Scientist: A phenylalanine in a loop marks this site on the CC-adding tRNA nucleotidyltransferase of Halalkalibacterium halodurans.

The target is: MDDVIKKGLSIVSELRDHGFEAYIVGGAVRDYHIGRKPKDVDVVTSASPEEIRTLYPHAFQINRQFQTLTVHLQKVAIEVSTLRGGSIEDDLCSRDFTINAMALAMNGDIIDPTGGKTDLENGVIRSFHPEARFKEDPLRMLRAPRFASELGFTVAKGTAEAIKGSCSLLADVAVERVEKELTQLMIGTHRSSGWCLLHETGLYPFIPGVSLSKETVLRMKEISRSPGLLPADGFWAILYLLENCSMKLPLAKEKKKRIRTIVHYVGERQNHSWNETMLYQASLSVATVVEQIRALFGQASVHEEELRQLWSSLPIQTRTELAVTGRDVMAHFQKKGGPWLADTLADIEEAVLLKHIENEKKSIIQWLEERRVES

The starting 70-residue minibinder is: MKPLIAEVEGMVDYLEFLDPEIGEYFREIFEILKSLAEETDDEKVKQGLEVLQELLREELEEVIRRKRNQ

Modelled complex:
């Protein structure tokens, strides 16, 4: 029995010992049934949030919009939520898909009011009451192609037809929620099927915060047939490129910057080979993604081992590896910081990177003195 | 004030587990506020813990999202 399931059952047991109903629910039950290692375990209980906090005083809420508490136990975080609808059966019937609408009881019994076990065995994504479920939370429509991408399952005909009939409702969903699902679709093992479903169900024009053309969706479907590892940032960079670097990115500021950096170096690689300066400025991480993108587009790409060899040959890999700090430079010249300091540190960094000077405090200081005398 | 301290401590514990470098920074701030809260029931200390709680919530959302997308 998986360690994370055992820890979830310990919470179930403690809640039951205090007179509450409790069950493991959702994707963990699905994954356990098909022999996959569950990534996460969710617990649902009749206990209120206050009653949960009484048992787990350090439990905390990350998303204030949901009555879900995080319980951190010995390197595992388990989400604990209060039952919806007054019974486990009511709660399960309100979930997105039958394969995600099963519960594991303490005694090992599986509670399955929607036929999720059969659908799981047949590889089918089915909503129990699709029109109602999609009206309640239109994000569920995007979750169908996301699970097709993740599991390699087909979407039931009636469910697909309900998505086609309701797809415009997706436009009303918060952009942050959409970003998570689209990212999971893009990195899934069967992602080409996910893109196919986005096209066939008519969802793609209604994805809020992301302006996807039909051409981009079909191109992503084709690209996604290729095996190989590409991180989420790589797929976002490809989307940005295919939309002529003009789409809005529904991502945090730092991630947007990374995407633009990746795209910049994809552009630079059209006319230049990697050298020490270019690789240092991009980072090994960015350069690796750039070459993976180039490979996916059928362009001449540099093997990861070659990038790592060039990277390891650099005298420094970050500014912080310099043998002098800004404080050292200020102390030497007895001068307050300002634009001159930033310029001086950049000159030192470049000189060390290009091996004009050794990365040693004495050598750097001597070099600075020689430059001052010559100017 | 005890329930707020317990929740914030849980948030710092989990952040340290996910990203020890960032978590250590928040731990230092939390320990100062916790120590002050043990000496006084000052409204400013409670407000400080509430601000820290919101900063932790934002950081946890970001770190969790980063790890899920890797």
């Amino acid at each position: 029995m998986d360690d994370v399931i055992k820890k979830g059952l310990s919470i179930v047991s403690e809640l039951r010992d205090h007179g509450f109903e409790a069950y493991i629910v959702g994707g963990a039950v699905r994954d356990y049934h098909i022999g996959r290692k569950p990534k996460d375990v969710d617990v649902v209980t009749s206990a209120s949030p206050e009653e949960i906090r009484t048992l787990y005083p350090h439990a905390f809420q990350i998303n204030r919009q949901f009555q879900t508490l995080t319980v951190h136990l010995q390197k595992v975080a388990i989400e604990v939520s209060t039952l919806r609808g007054g019974s486990i059966e009511d709660d399960l019937c309100s979930r997105d898909f039958t394969i995600n609408a099963m519960a594991l009881a303490m005694n090992g019994d599986i509670i399955d009011p929607t036929g999720g076990k059969t659908d799981l065995e047949n590889g089918v994504i089915r909503s129990f009451h699709p029109e109602a479920r999609f009206k309640e939370d239109p994000l569920r429509m995007l979750r169908a192609p996301r699970f097709a991408s993740e599991l390699g399952f087909t979407v039931a005909k009636g469910t697909a037809e309900a998505i086609k009939g309701s797809c415009s409702l997706l436009a009303d969903v918060a952009v942050e929620r959409v970003e998570k699902e689209l990212t999971q679709l893009m990195i899934g093992t069967h992602r080409s099927s996910g893109w196919c479903l986005l096209h066939e169900t008519g969802l793609y024009p209604f994805i809020p915060g992301v302006s996807l053309s039909k051409e981009t969706v079909l191109r992503m479907k084709e690209i996604s047939r290729s095996p190989g590892l590409l991180p989420a940032d790589g797929f976002w960079a490809i989307l940005y490129l295919l939309e002529n670097c003009s789409m809005k990115l529904p991502l945090a500021k730092e991630k947007k910057k990374r995407i633009r950096t990746i795209v910049h170096y994809v552009g630079e690689r059209q006319n230049h080979s990697w050298n020490e300066t270019m690789l240092y400025q991009a980072s090994l991480s960015v350069a690796t993604v750039v070459e993976q993108i180039r490979a996916l587009f059928g362009q001449a790409s540099v093997h990861e081992e070659e990038l790592r060899q060039l990277w390891s040959s650099l005298p420094i890999q970050t500014r912080t590896e310099l043998a002098v700090t800004g404080r050292d430079v200020m102390a030497h010249f007895q001068k307050k910081g300002g634009p001159w300091l930033a310029d001086t540190l950049a000159d030192i960094e470049e000189a060390v990177l290009l091996k004009h000077i050794e990365n040693e405090k004495k050598s750097i200081i001597q070099w600075l003195e020689e430059r001052r005398v010559e100017s | 004030m005890k329930p707020l301290i317990a929740e914030v401590e849980g948030m710092v514990d989990y952040l340290e587990f996910l990203d020890p470098e960032i978590g250590e920074y928040f731990r230092e701030i939390f320990e100062i506020l916790k120590s002050l809260a043990e000496e006084t029931d000052d409204e400013k200390v409670k407000q400080g813990l509430e601000v820290l709680q919101e900063l932790l919530r934002e950081e946890l959302e970001e770190v969790i999202r980063r790890k899920r997308n890797q």

How does it sit?

Colleague: Binder helices 1 and 3 meet that residue, the target's Phe60, and its surroundings. All structures and outcomes here are computed, with nothing measured.

Scientist: What's the verdict on the binder change F17D?

Colleague: Favourable: predicted binding improves. In helix 1, Phe17 rests against the target's His72 and Lys75. Aspartate still touches Lys75 and hydrogen-bonds to its backbone and to His72, so this spot seems to reward polar pairing over bulk. This becomes the parent, the design that further changes build on.

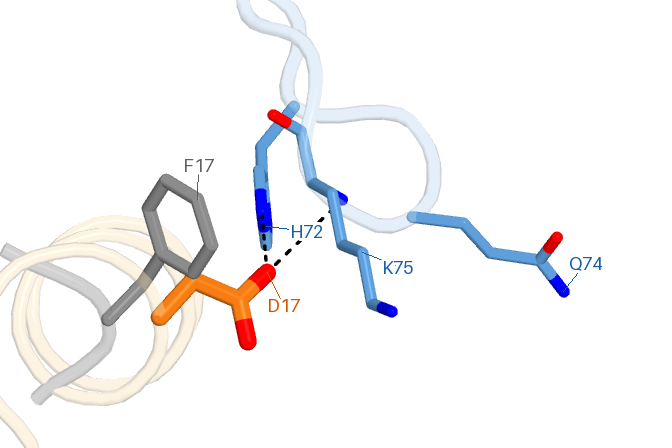
F17D near the target's His72, Gln74 and Lys75, with the old side chain gray, the new one orange and target residues blue. Here and below, any dashes link polar atoms that lie close in one sampled model; the description keeps to bonds found in a majority of the models.

Scientist: Which way does binding move with A6M and D13T?

Colleague: Neither way, by prediction. In helix 1, Met6 keeps alanine's contact with the target's Pro57 and backbone hydrogen bond to His58, and also leans on His58. Thr13 rests on the target's His72, which Asp13 only grazes. The extra contact brings no evident gain, so the parent stays.

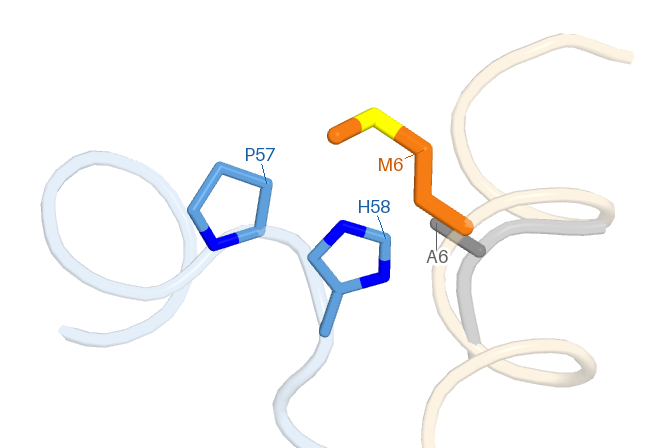
A6M beside the target's Pro57 and His58.

Scientist: Is A6L with M11E likely to gain or lose affinity?

Colleague: Likely to lose a great deal. The variant has no reliable predicted placement. In the parent, Ala6 touches the target's Pro57 and Met11 lies against its Phe60. A charge beside that aromatic ring is a plausible cause, though neither change is tried alone.

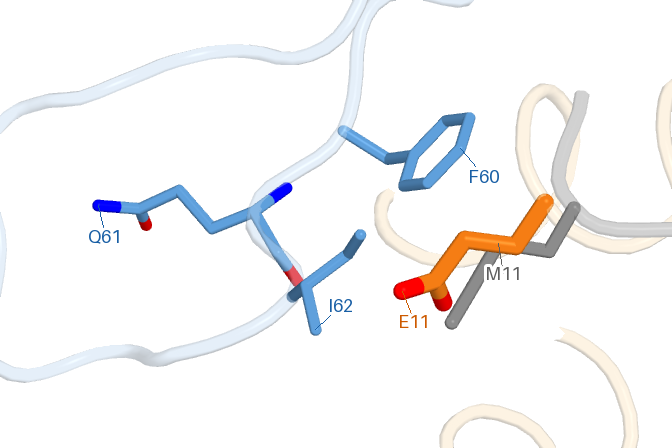
M11E with the target's Phe60, Gln61 and Ile62.

Scientist: E62Y plus I64V: good idea or bad for binding?

Colleague: Bad idea; modelled binding drops. In helix 3, neither glutamate nor tyrosine at 62 holds a target contact, and the shorter Val64 loses isoleucine's faint touch on the target's Ile62. That hardly explains the drop.

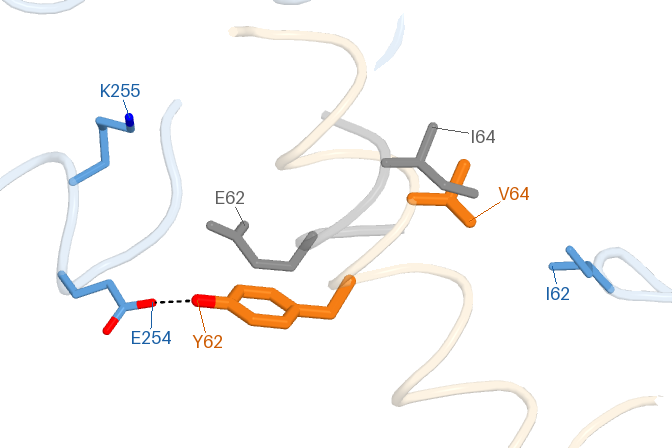
E62Y and I64V with the target's Ile62, Glu254 and Lys255.

Scientist: Which binds more tightly, the A6I and Y14R variant or the parent?

Colleague: The parent, by a wide predicted margin; the variant finds no convincing pose. Besides replacing Ala6 next to the target's Pro57, it removes Tyr14, whose ring spans the target's Phe60, His72 and Ala77. Flexible, charged arginine may fill that surface poorly.

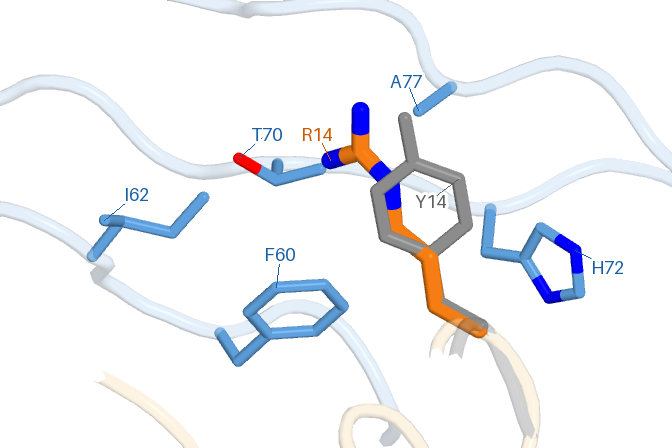
Y14R, laid onto the parent's pose, with the target's Phe60, Ile62, Thr70, His72 and Ala77.

Scientist: What's the verdict on R57H with E62H?

Colleague: Unfavourable, with weaker predicted binding. His57 keeps arginine's hydrogen bond to the target's Gln61 backbone and its contact with Arg64, without the like-charge pairing, but no longer reaches Ile62. His62 makes no steady contact. The binder's Glu9 gains a hydrogen bond to His58, while Glu7 loses its bond to Gln61 and Glu61 slips off Ile62. Those losses may outweigh the gains.

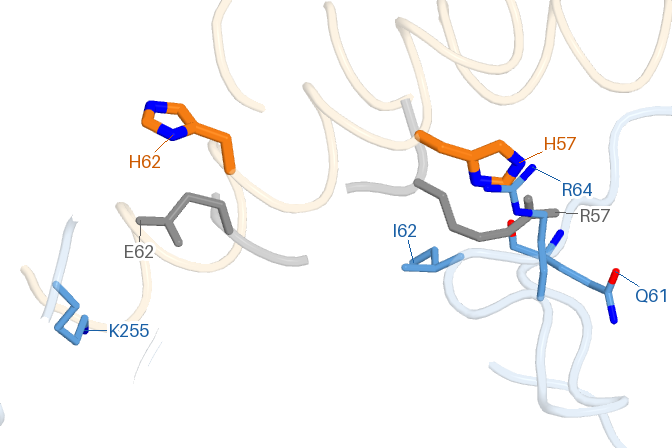
R57H and E62H with the target's Gln61, Ile62, Arg64 and Lys255.

Scientist: Which direction does binding take with E7N and E9Q?

Colleague: Sharply downward, in the prediction. Asn7 retains helix 1's contacts with the target's Phe60 and Gln61 backbone, but loses glutamate's salt bridge to Arg53. Gln9 touches the target's His58 as Glu9 does. The binder's Ala6 and Glu61 also lose their packing on Pro57 and Ile62. The missing salt bridge is my main suspect.

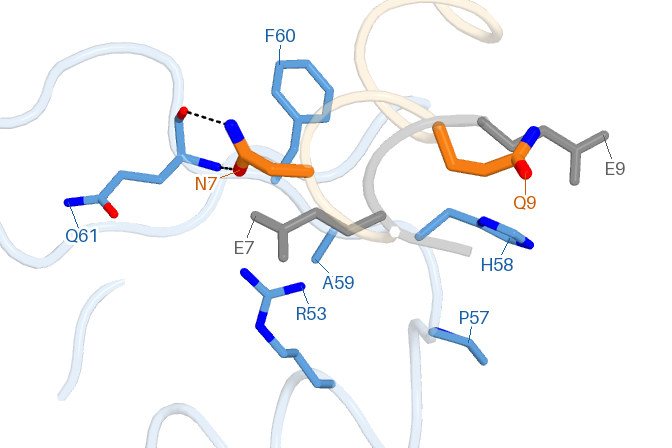
E7N and E9Q with the target's Arg53 and Pro57 through Gln61.

Scientist: Should A6E with I64V gain or lose affinity?

Colleague: It is expected to lose some. Glu6 touches the target's Pro57 and His58, but the backbone hydrogen bond to His58 disappears. Val64 again falls short of the target's Ile62. Both pairs containing I64V fare worse, which casts suspicion on it without isolating it.

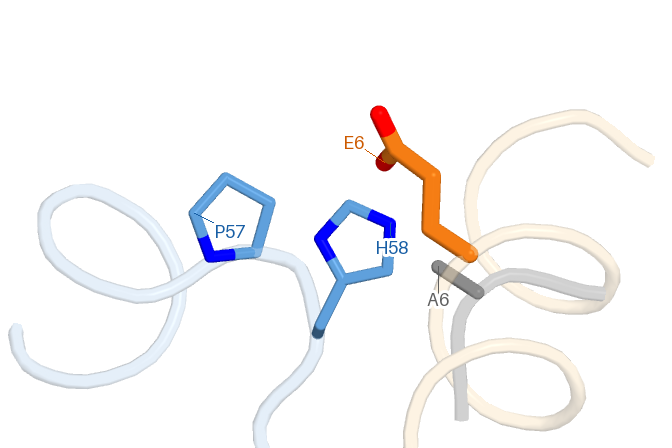
A6E beside the target's Pro57 and His58.

Scientist: Y14R with L60K: good idea or bad?

Colleague: Bad idea; predicted binding falls steeply, with no dependable pose. Tyr14 and, more lightly, Leu60 in helix 3 both touch the target's Phe60, and both become positively charged. Y14R now features in two large losses, suggesting its ring matters, though lysine may contribute.

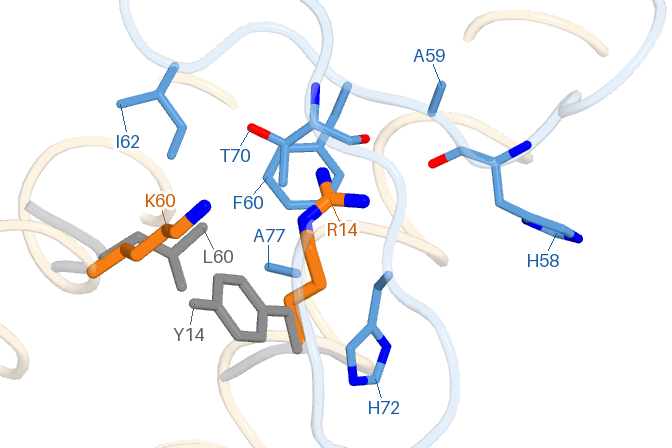
Y14R and L60K, laid onto the parent's pose, with target residues including Phe60, His72 and Ala77.

Scientist: Compare E7G plus R68M with the parent. Which holds tighter?

Colleague: The parent, according to the model. Gly7 merely brushes the target's loop, giving up the Arg53 salt bridge and Gln61 hydrogen bond. In helix 3, Met68 loses arginine's salt bridge to the target's Asp40, along with its like-charge proximity to Lys180. The binder's Ala6 gains contact with His58, apparently too little to compensate.

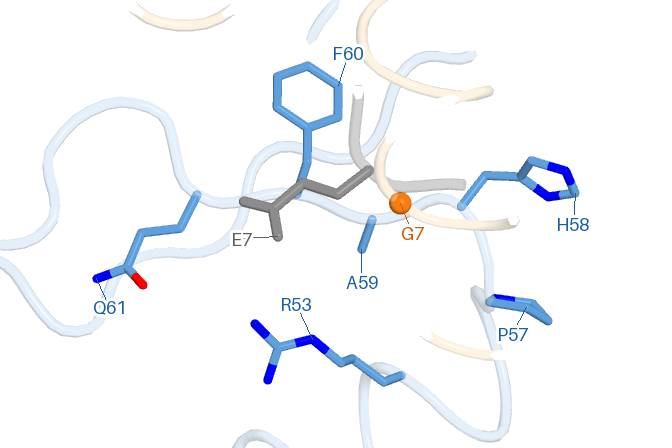
E7G with the target's Arg53 and Pro57 through Gln61.

Scientist: What's the verdict on A6F with E9D?

Colleague: Neutral; predicted binding is about the same. Phe6 preserves alanine's contacts and adds packing against the target's His58, which Asp9 touches just as Glu9 does. As with methionine, position 6 seems to have room for bulk without rewarding it.

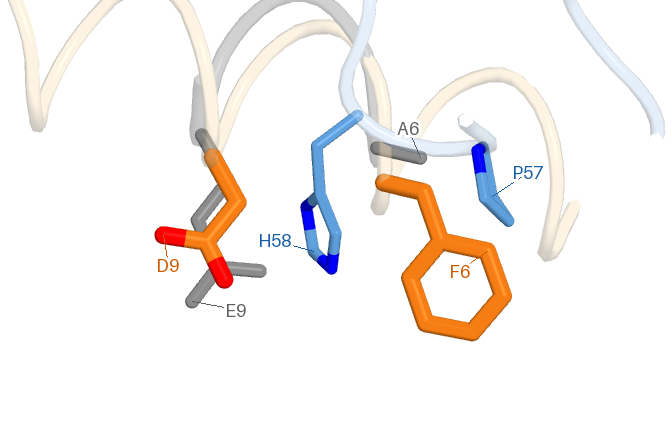
A6F and E9D beside the target's Pro57 and His58.

Scientist: Does I29V move binding up or down?

Colleague: No real shift is predicted. Neither side chain at this helix 2 position holds a target contact, so trimming one carbon probably goes unnoticed. The parent still carries only F17D.

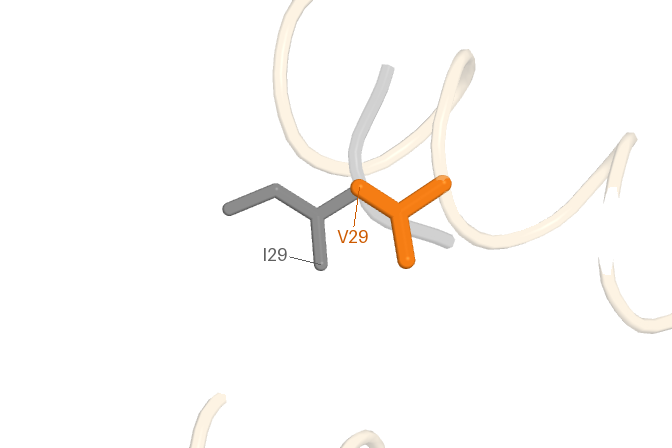
I29V, with no target residue close enough to draw.

Scientist: Is D13N with E61Q likely to gain or lose affinity?

Colleague: Likely to gain. Asn13 grazes the target's His72, as Asp13 does. Gln61 in helix 3 keeps glutamate's packing on the target's Ile62 and adds hydrogen bonds to that residue's backbone and to Asn63. An amide can donate hydrogen bonds where a carboxylate cannot, which may explain the gain, though D13N could share the credit. Both changes join the parent.

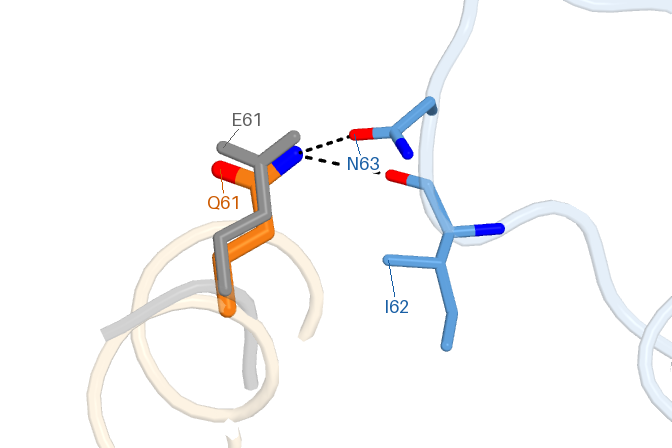
E61Q with the target's Ile62 and Asn63.

Scientist: K44R and L55M: good idea or bad?

Colleague: Neither, really; modelled binding holds steady. These helix 3 positions make no lasting target contact before or after. The binder's Arg65 no longer sits near the target's like-charged Lys255, without evident benefit. The parent stays.

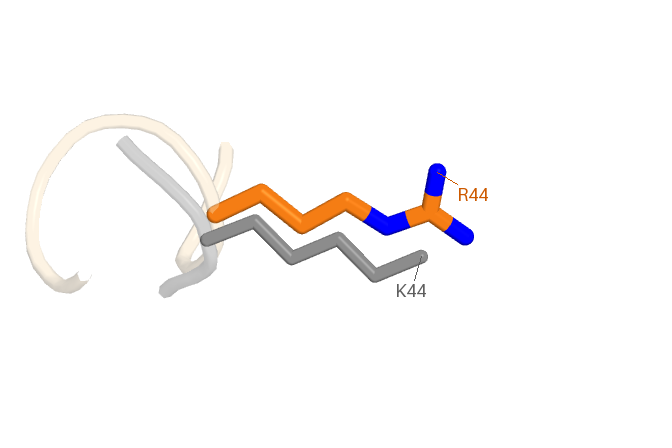
K44R, with no target residue close enough to draw.

Scientist: Which design comes out best overall?

Colleague: The one carrying F17D, D13N and E61Q, with a confidently modelled interface and far better predicted binding than the start.

Its sequence is: MKPLIAEVEGMVNYLEDLDPEIGEYFREIFEILKSLAEETDDEKVKQGLEVLQELLREELQEVIRRKRNQ

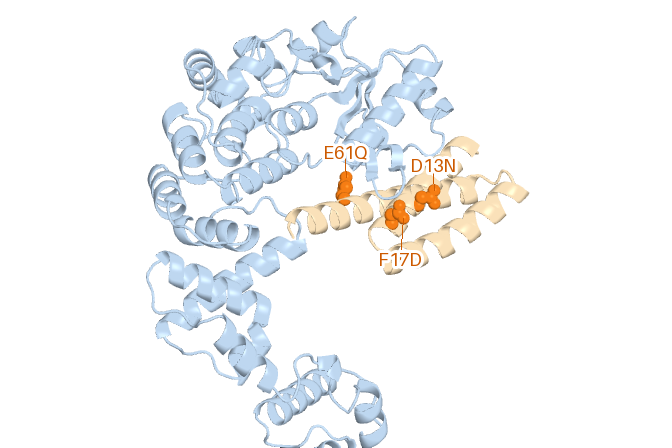
The final complex, target pale blue and binder pale orange, with side chains that differ from the start as orange spheres.

Scientist: So what does this target want from a binder?

Colleague: The predictions favour uncharged packing around the target's Phe60, from binder Met11, Tyr14 and Leu60, with polar partners nearby. Those are Asp17 for the target's His72 and Lys75, Gln61 for its Ile62 and Asn63, and Arg57 for its Gln61 backbone. They also favour keeping the salt bridges from binder Glu7, Glu54 and Arg68 to the target's Arg53, Arg64 and Asp40, though Glu54 is never varied. Extra bulk at binder position 6 shows no gain. Judging from paired changes, avoid charges at 11, 14 and 60, losing the acid at 7, and shortening Ile64.